Changing a minibinder against a DUF302 domain-containing protein

The target is a DUF302 domain-containing protein from Planococcaceae.

Target sequence, possibly one domain of the protein: MNTYIKETTKTRNEAIQAIEISLQQAKFGVLWNFDLSAKLEEKGVQPPAPYTVLEVCKPSIAANVLNESLLAGAFLPCKIVVYEEDEVIKIAMPLPTKLMEGFDNERILTEVKEAEQQLIRCIDQAAD

Starting binder: GPSGLSSEEAEAELARLEAELEALDEEAWEKFLDLKEAARRRSRSETQRAVAELEEVSDRQGEVRARIMEIRQAQ

In silico complex, binder last:
């Protein structure tokens, strides 16, 4: 599995607020909060479920990754999604280490592994 | 309540804070693009400046979000 997933008993909005707080405490910026389901409705498409995408960044880590490879910027910033599936709210993150392993660059993997471990703790805290 | 605001004052302050957060989100994205450009130029000083500026915007976003949450919980 290339994605970390955690279920929560919180509502989607409560989970978003919780994850934004834990991210701020860990010094991650939320660059974009995108309600994908609302955007689909605006475009006349019925979304399958409530779905929010957060794009998040620790600037120093992003800078270090970009200095190793500009192409790695295609996978920045990191994404965390909060969505409903089977009447359960899930907080999920595609793992940066899996997304970027193809660059075969140890310095990139070291930087994103650090970010990934911190983000997993943020997700765990938010879900609880 | 704990916020020190009446219901009408809370609604007005929330609207103002939410507008500020939207502007900060746009600024944060622009500063992230500045970081990508600084990295493209391979300038260590420009990159360090871009990191600091993005961190400053991110800190402000956190302050605004915390205030919004405080007001909503007092309602």
């Amino acid at each position: 599995m290339n994605t970390y997933i955690k279920e929560t008993t919180k509502t989607r909005n409560e989970a978003i607020q919780a994850i934004e707080i834990s991210l701020q405490q860990a010094k991650f910026g939320v660059l974009w909060n995108f309600d994908l389901s609302a955007k689909l409705e605006e475009k006349g498409v019925q979304p399958p479920a409530p779905y929010t995408v957060l794009e998040v960044c620790k600037p120093s880590i992003a800078a270090n990754v970009l200095n190793e490879s500009l192409l790695a910027g295609a996978f920045l910033p990191c994404k965390i999604v909060v969505y409903e599936e089977d009447e359960v709210i899930k907080i999920a993150m595609p793992l940066p280490t899996k997304l970027m392993e193809g660059f075969d660059n140890e310095r990139i993997l070291t930087e994103v592994k650090e970010a990934e471990q911190q983000l997993i703790r943020c997700i765990d805290q938010a879900a609880d | 309540g704990p916020s020190g605001l009446s219901s009408e004052e809370a609604e007005a302050e929330l609207a103002r804070l939410e507008a500020e957060l939207e502007a900060l989100d746009e600024e944060a994205w622009e500063k992230f693009l500045d970081l990508k450009e600084a990295a493209r130029r391979r300038s260590r000083s420009e990159t360090q400046r871009a990191v600091a500026e993005l961190e400053e915007v991110s800190d402000r976003q956190g302050e605004v979000r915390a205030r919004i949450m405080e007001i909503r919980q007092a309602q």

All structures and binding effects here are computed, and only experiments could confirm them.

The first trial makes F32I/L35I/Q61I in the template, meaning the best design so far, which for now is the starting binder. In its first helix, F32 rests against target L31, C57, L76 and P77, and L35 against target A63. In its second, Q61 hydrogen-bonds to the backbone of target V30. True or false: these changes alter binding very little? False; predicted binding deteriorates sharply. The variant cannot be placed reliably on the target. Isoleucine may fill the hydrophobic sites poorly, and its side chain cannot hydrogen-bond, but no single change can be blamed.

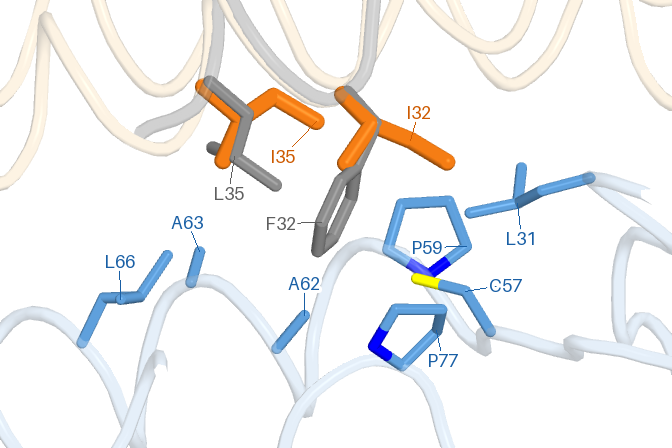
F32I and L35I, laid onto the template's pose near target L31, C57, A63 and P77, with old side chains gray, new ones orange and target residues blue. In every panel, a dashed line is a polar contact in that particular model; the discussion ignores those that don't recur across predictions.

Binder A39, in the first helix, touches target L66. Should we expect A39L to boost binding? No, expect a steep decline. No dependable bound structure emerges, so we can only infer that leucine is too bulky for the space beside this target helix.

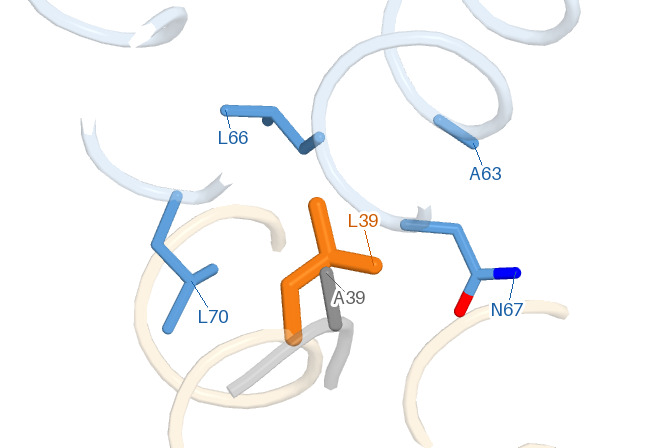
A39L beside target A63, L66, N67 and L70.

Next comes K36E/D59N/Q61F. Binder K36 contacts target L66 and hydrogen-bonds to the backbone of target G73. Binder D59 grazes target Q24 and K27, while Q61 has its bond to target V30. Compared with the template, does this version bind better? No, predicted binding falls a long way, and the binder's placement becomes uncertain. As in the first trial, Q61 loses its polar group, which may matter, though other changes accompany it both times.

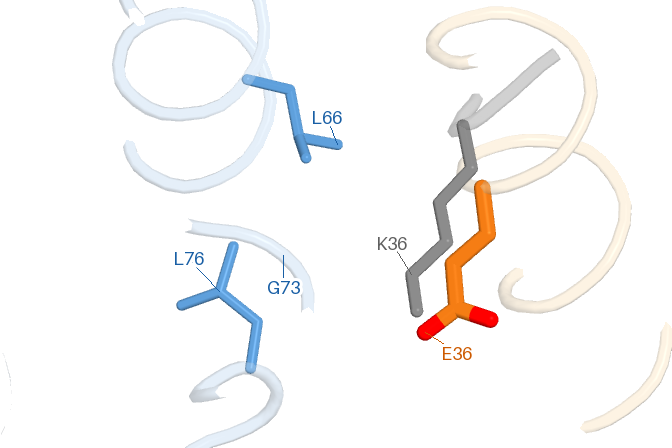
K36E near target L66, G73 and L76.

Late in the binder's second helix, M69 lies against target I21. Is M69A harmful or helpful? Neither, apparently: predicted binding is about the same, and the template keeps methionine. Alanine makes no lasting contact with the target, which suggests that this peripheral contact contributes little.

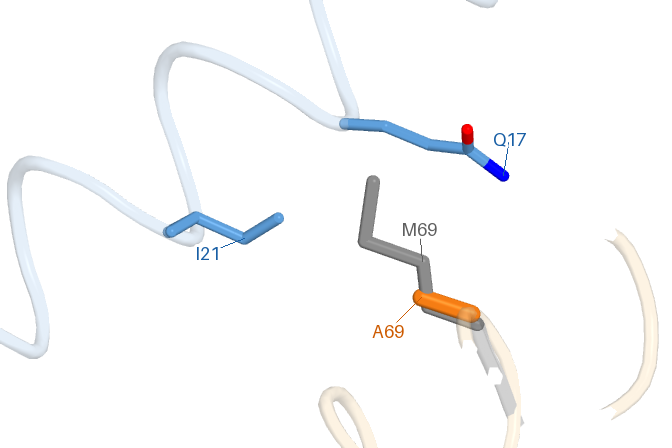
M69A near target Q17 and I21.

Now take F32L/V51G/R72M. Binder F32 covers the patch around target L31 and P77, V51 meets target P59 and S60, and R72 just reaches target Q17. True or false: this variant binds less tightly than the template? True, it is predicted to bind far less tightly, with no trustworthy arrangement to inspect. Smaller side chains at 32 and 51 may bury less surface, and glycine may loosen the helix, but the trial cannot separate the changes.

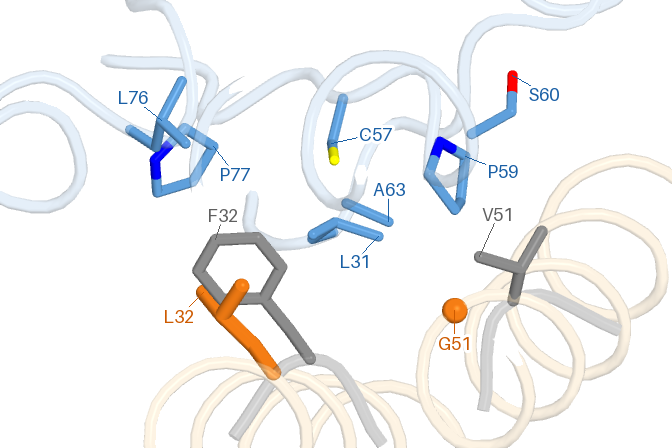
F32L and V51G with target L31, C57, P59, S60, L76 and P77.

Binder S58, in the second helix, only brushes target Q24 and G29. True or false: S58I makes very little difference? False; predicted binding improves, and S58I enters the template. Isoleucine settles against target G29 and P59, although the contacts of binder A28 with target L31 and binder V51 with target S60 recede. Glycine has no side chain, so G29 probably leaves a hollow that a larger hydrophobic residue fills better than serine does.

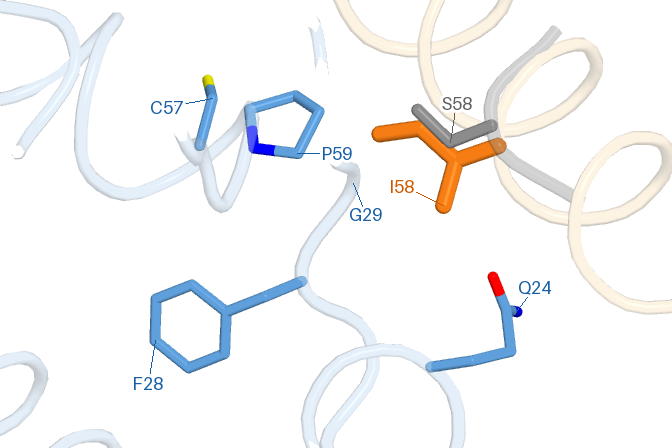
S58I among target Q24, F28, G29, C57 and P59.

One helical turn away, binder L54 leans on target P59. Should we expect a boost from L54F? No, expect about the same binding, so the template keeps leucine. The ring reaches target L31 and C57 as well as P59. Binder L35 also picks up target P59 and A62, and I58 picks up target F28. A broader set of contacts does not by itself ensure a better prediction.

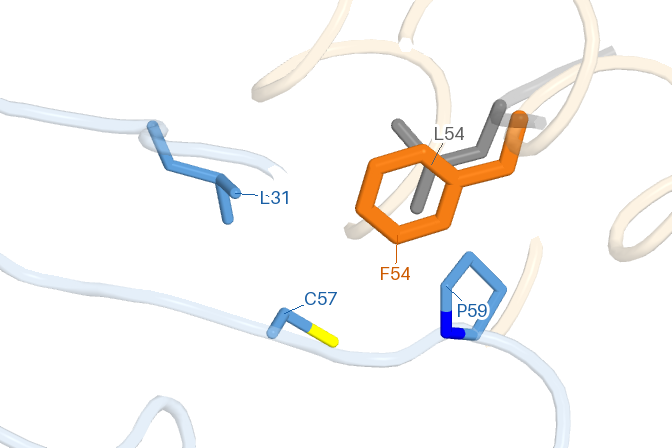
L54F beside target L31, C57 and P59.

Consider A28Y/K36Q/L54V. In this template, binder A28 barely reaches target L31, K36 skims target L66, G73 and L76, and L54 rests on target P59. Can you tell whether this version improves on the template? It does not; computed binding drops greatly, and no reliable complex is found. Tyrosine might crowd target L31, or valine might fall short of P59, but neither idea is tested alone.

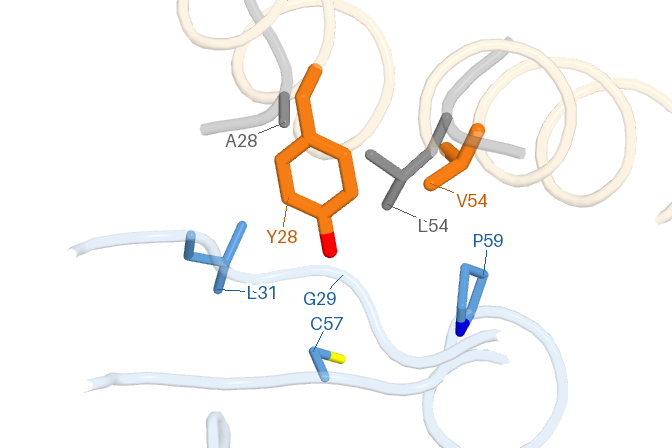
A28Y and L54V with target G29, L31, C57 and P59.

E55R/D59N/R65A alters three charges on the second helix. Binder E55 lies against target P59, D59 lightly touches target K27, and R65 forms a salt bridge with target E20. Is the combination harmful or helpful? Harmful, according to the prediction. R55 only grazes target P59 and S60, N59 keeps a faint contact with K27, and A65 loses hold of the target. The reversed charge at 55 or the missing bridge could be responsible, and this trial cannot tell us which.

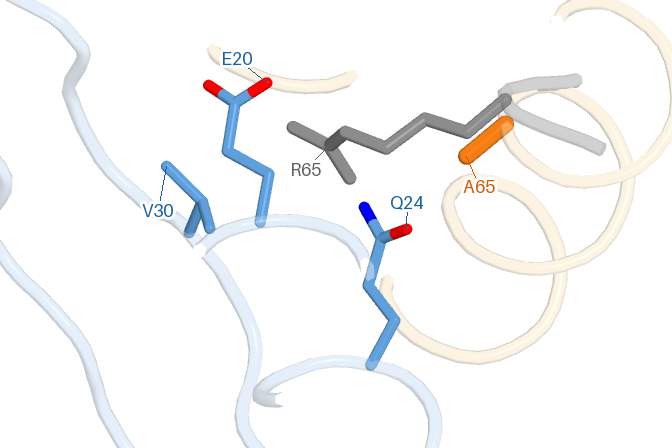
R65A near target E20, Q24 and V30.

Return to binder L54 and its contact with target P59. True or false: the L54M variant binds less tightly than the template? False; modelled binding is roughly equal, and leucine stays. Methionine keeps the P59 contact, while binder L35 gains target A62 and L66. Position 54 seems to accept several fairly large hydrophobic side chains.

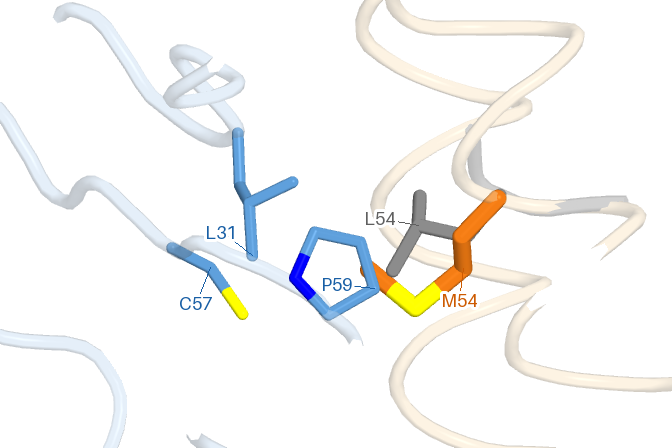
L54M beside target L31, C57 and P59.

In the first helix, binder W29 lies across target L31 and P77. Should we expect W29R to strengthen binding? Yes, a gain is predicted, and W29R joins S58I in the template. Arginine gives up P77, rests against target L31 and W32, and hydrogen-bonds to the backbone of L31. A plausible reason is that its long stem preserves some packing while its tip satisfies an exposed backbone group on the target strand.

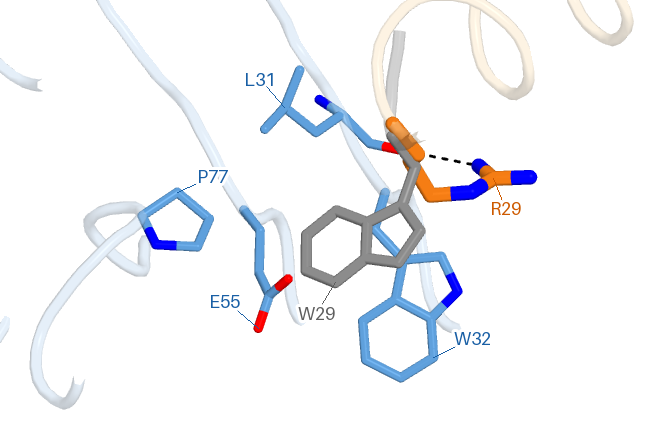
W29R with the target's L31, W32, E55 and P77.

Binder R65 still lies against target E20 and pairs with its charge. True or false: R65N changes binding very little? True, in the prediction, and the template keeps arginine. Asparagine hardly reaches target E20 and Q24. Meanwhile, binder I58 gains contact with target F28 and loses a backbone hydrogen bond to target Q24. The salt bridge appears dispensable here, which makes its loss a less convincing explanation for the decline with E55R/D59N/R65A.

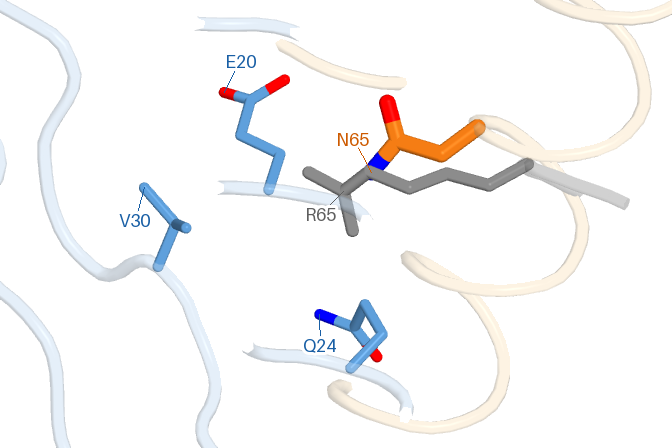
R65N near target E20, Q24 and V30.

Binder E55 sets a charged side chain against the nonpolar ring of target P59. Compared with the template, does E55L improve binding? No, predicted binding declines. Leucine touches P59 too, so the contacts do not explain the loss. Both variants that replace this glutamate fare worse, suggesting that its negative charge may be useful.

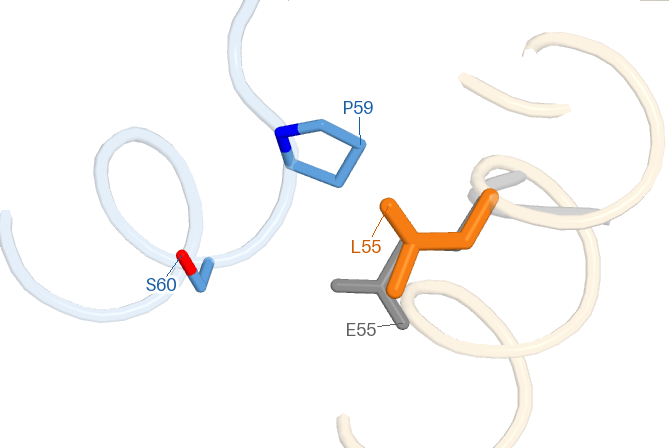
E55L beside target P59 and S60.

Binder L21, in the first helix, has no consistent contact with the target. Is L21K harmful or helpful? Apparently neither, as computed, so the template stands. Lysine comes just within reach of target E20, perhaps too loosely for the opposite charges to add much.

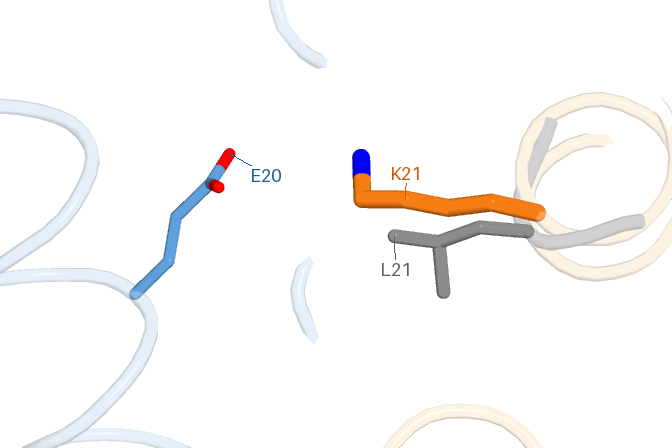
L21K near target E20.

Now combine L21K/D25Y/L54F. Binder L21 stands clear of the target, D25 skims target V30 and L31, and L54 contacts target P59. True or false: this variant binds less tightly than the template? False; it is predicted to bind more tightly, and all three changes are carried forward.

Y25 lies against target V30 and N33 and hydrogen-bonds to target E20 and N33. F54 again spans target L31, C57 and P59, while K21 makes no steady contact. Binder A28 regains target L31 and L35 adds target P59 and A62, but R29 loses target W32 and I58 loses its backbone bond to target Q24. Tyrosine is a tempting explanation, since it offers both a ring and a polar tip, and the other two changes were neutral singly. Yet D25Y is not tested alone, so the gain belongs to the combination.

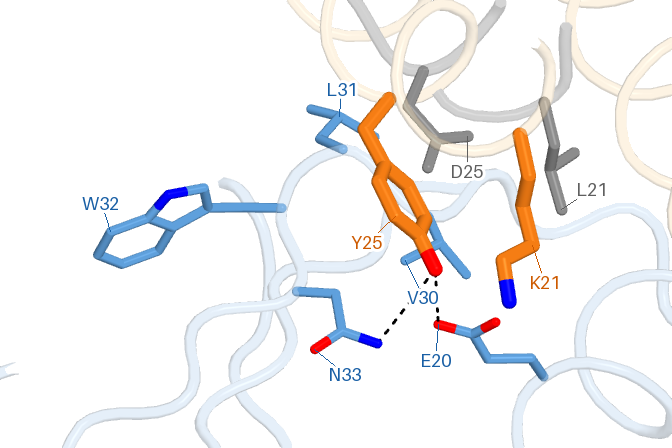
D25Y and L21K with target E20, V30, L31, W32 and N33.

What about Y25H/K36E/A39T? Binder Y25 has its contacts with target E20, V30 and N33, while K36 and A39 both touch target L66. True or false: these changes make very little difference? True; predicted binding is on a par, and the template is unchanged. H25 rests on target V30 and L31 without tyrosine's hydrogen bonds, E36 keeps L66, and T39 touches target L66 and N67. Binder K21 gains a salt bridge to target E20, and I58 recovers its backbone bond to target Q24, while target K27 loses its packing with I58 and its salt bridge with D59. These gains and losses may offset one another.

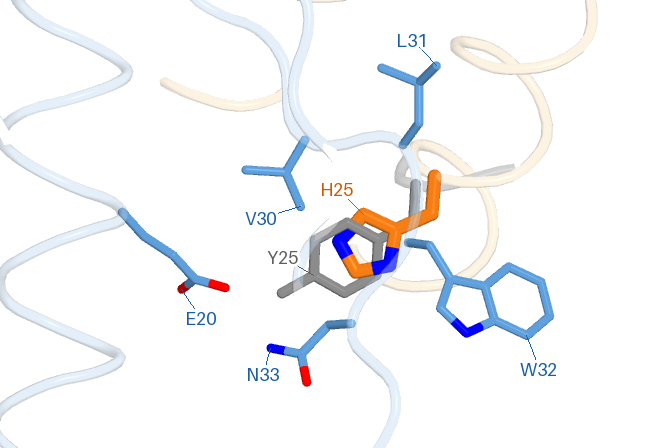
Y25H with target E20, V30, L31, W32 and N33.

The best design overall carries L21K/D25Y/W29R/L54F/S58I and is predicted to bind far better than the starting binder, with a confidently modelled interface.

Final sequence: GPSGLSSEEAEAELARLEAEKEALYEEAREKFLDLKEAARRRSRSETQRAVAEFEEVIDRQGEVRARIMEIRQAQ

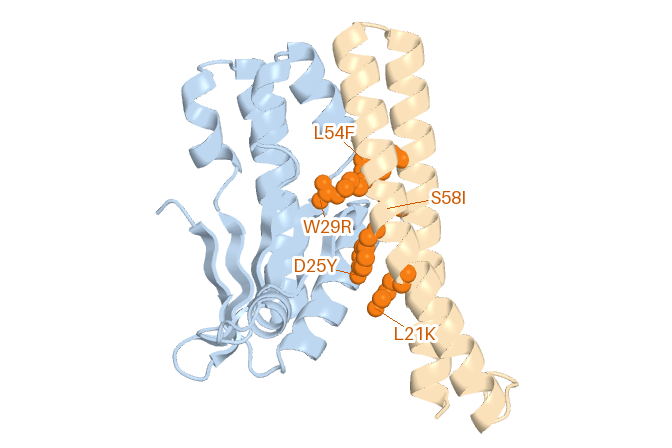
The whole final complex, with the target pale blue, the binder pale orange and the side chains that differ from the start as orange spheres.

So what does this target want from a binder? The predictions favor hydrophobic cover for the surface around its L31, C57 and P59. Binder F32, L35, V51 and a sizeable nonpolar residue at 54 supply it, and isoleucine at 58 extends it over target G29. Along the target strand from V30 to N33, they favor side chains that can also hydrogen-bond. These are the retained Q61, tyrosine at 25 in the company of K21 and F54, and arginine at 29, although its contacts are not prominent in the final complex. They also favor keeping glutamate at binder position 55 and a small residue at 39, facing target L66. Binder positions 21, 65 and 69 look more forgiving.

The clearest things to avoid are leucine at binder position 39 and, less severely, at 55. The predictions also strongly disfavor the combinations that shrink F32, replace Q61 with a hydrophobic residue, or include both A28Y and L54V, though each change's share in those losses remains unknown.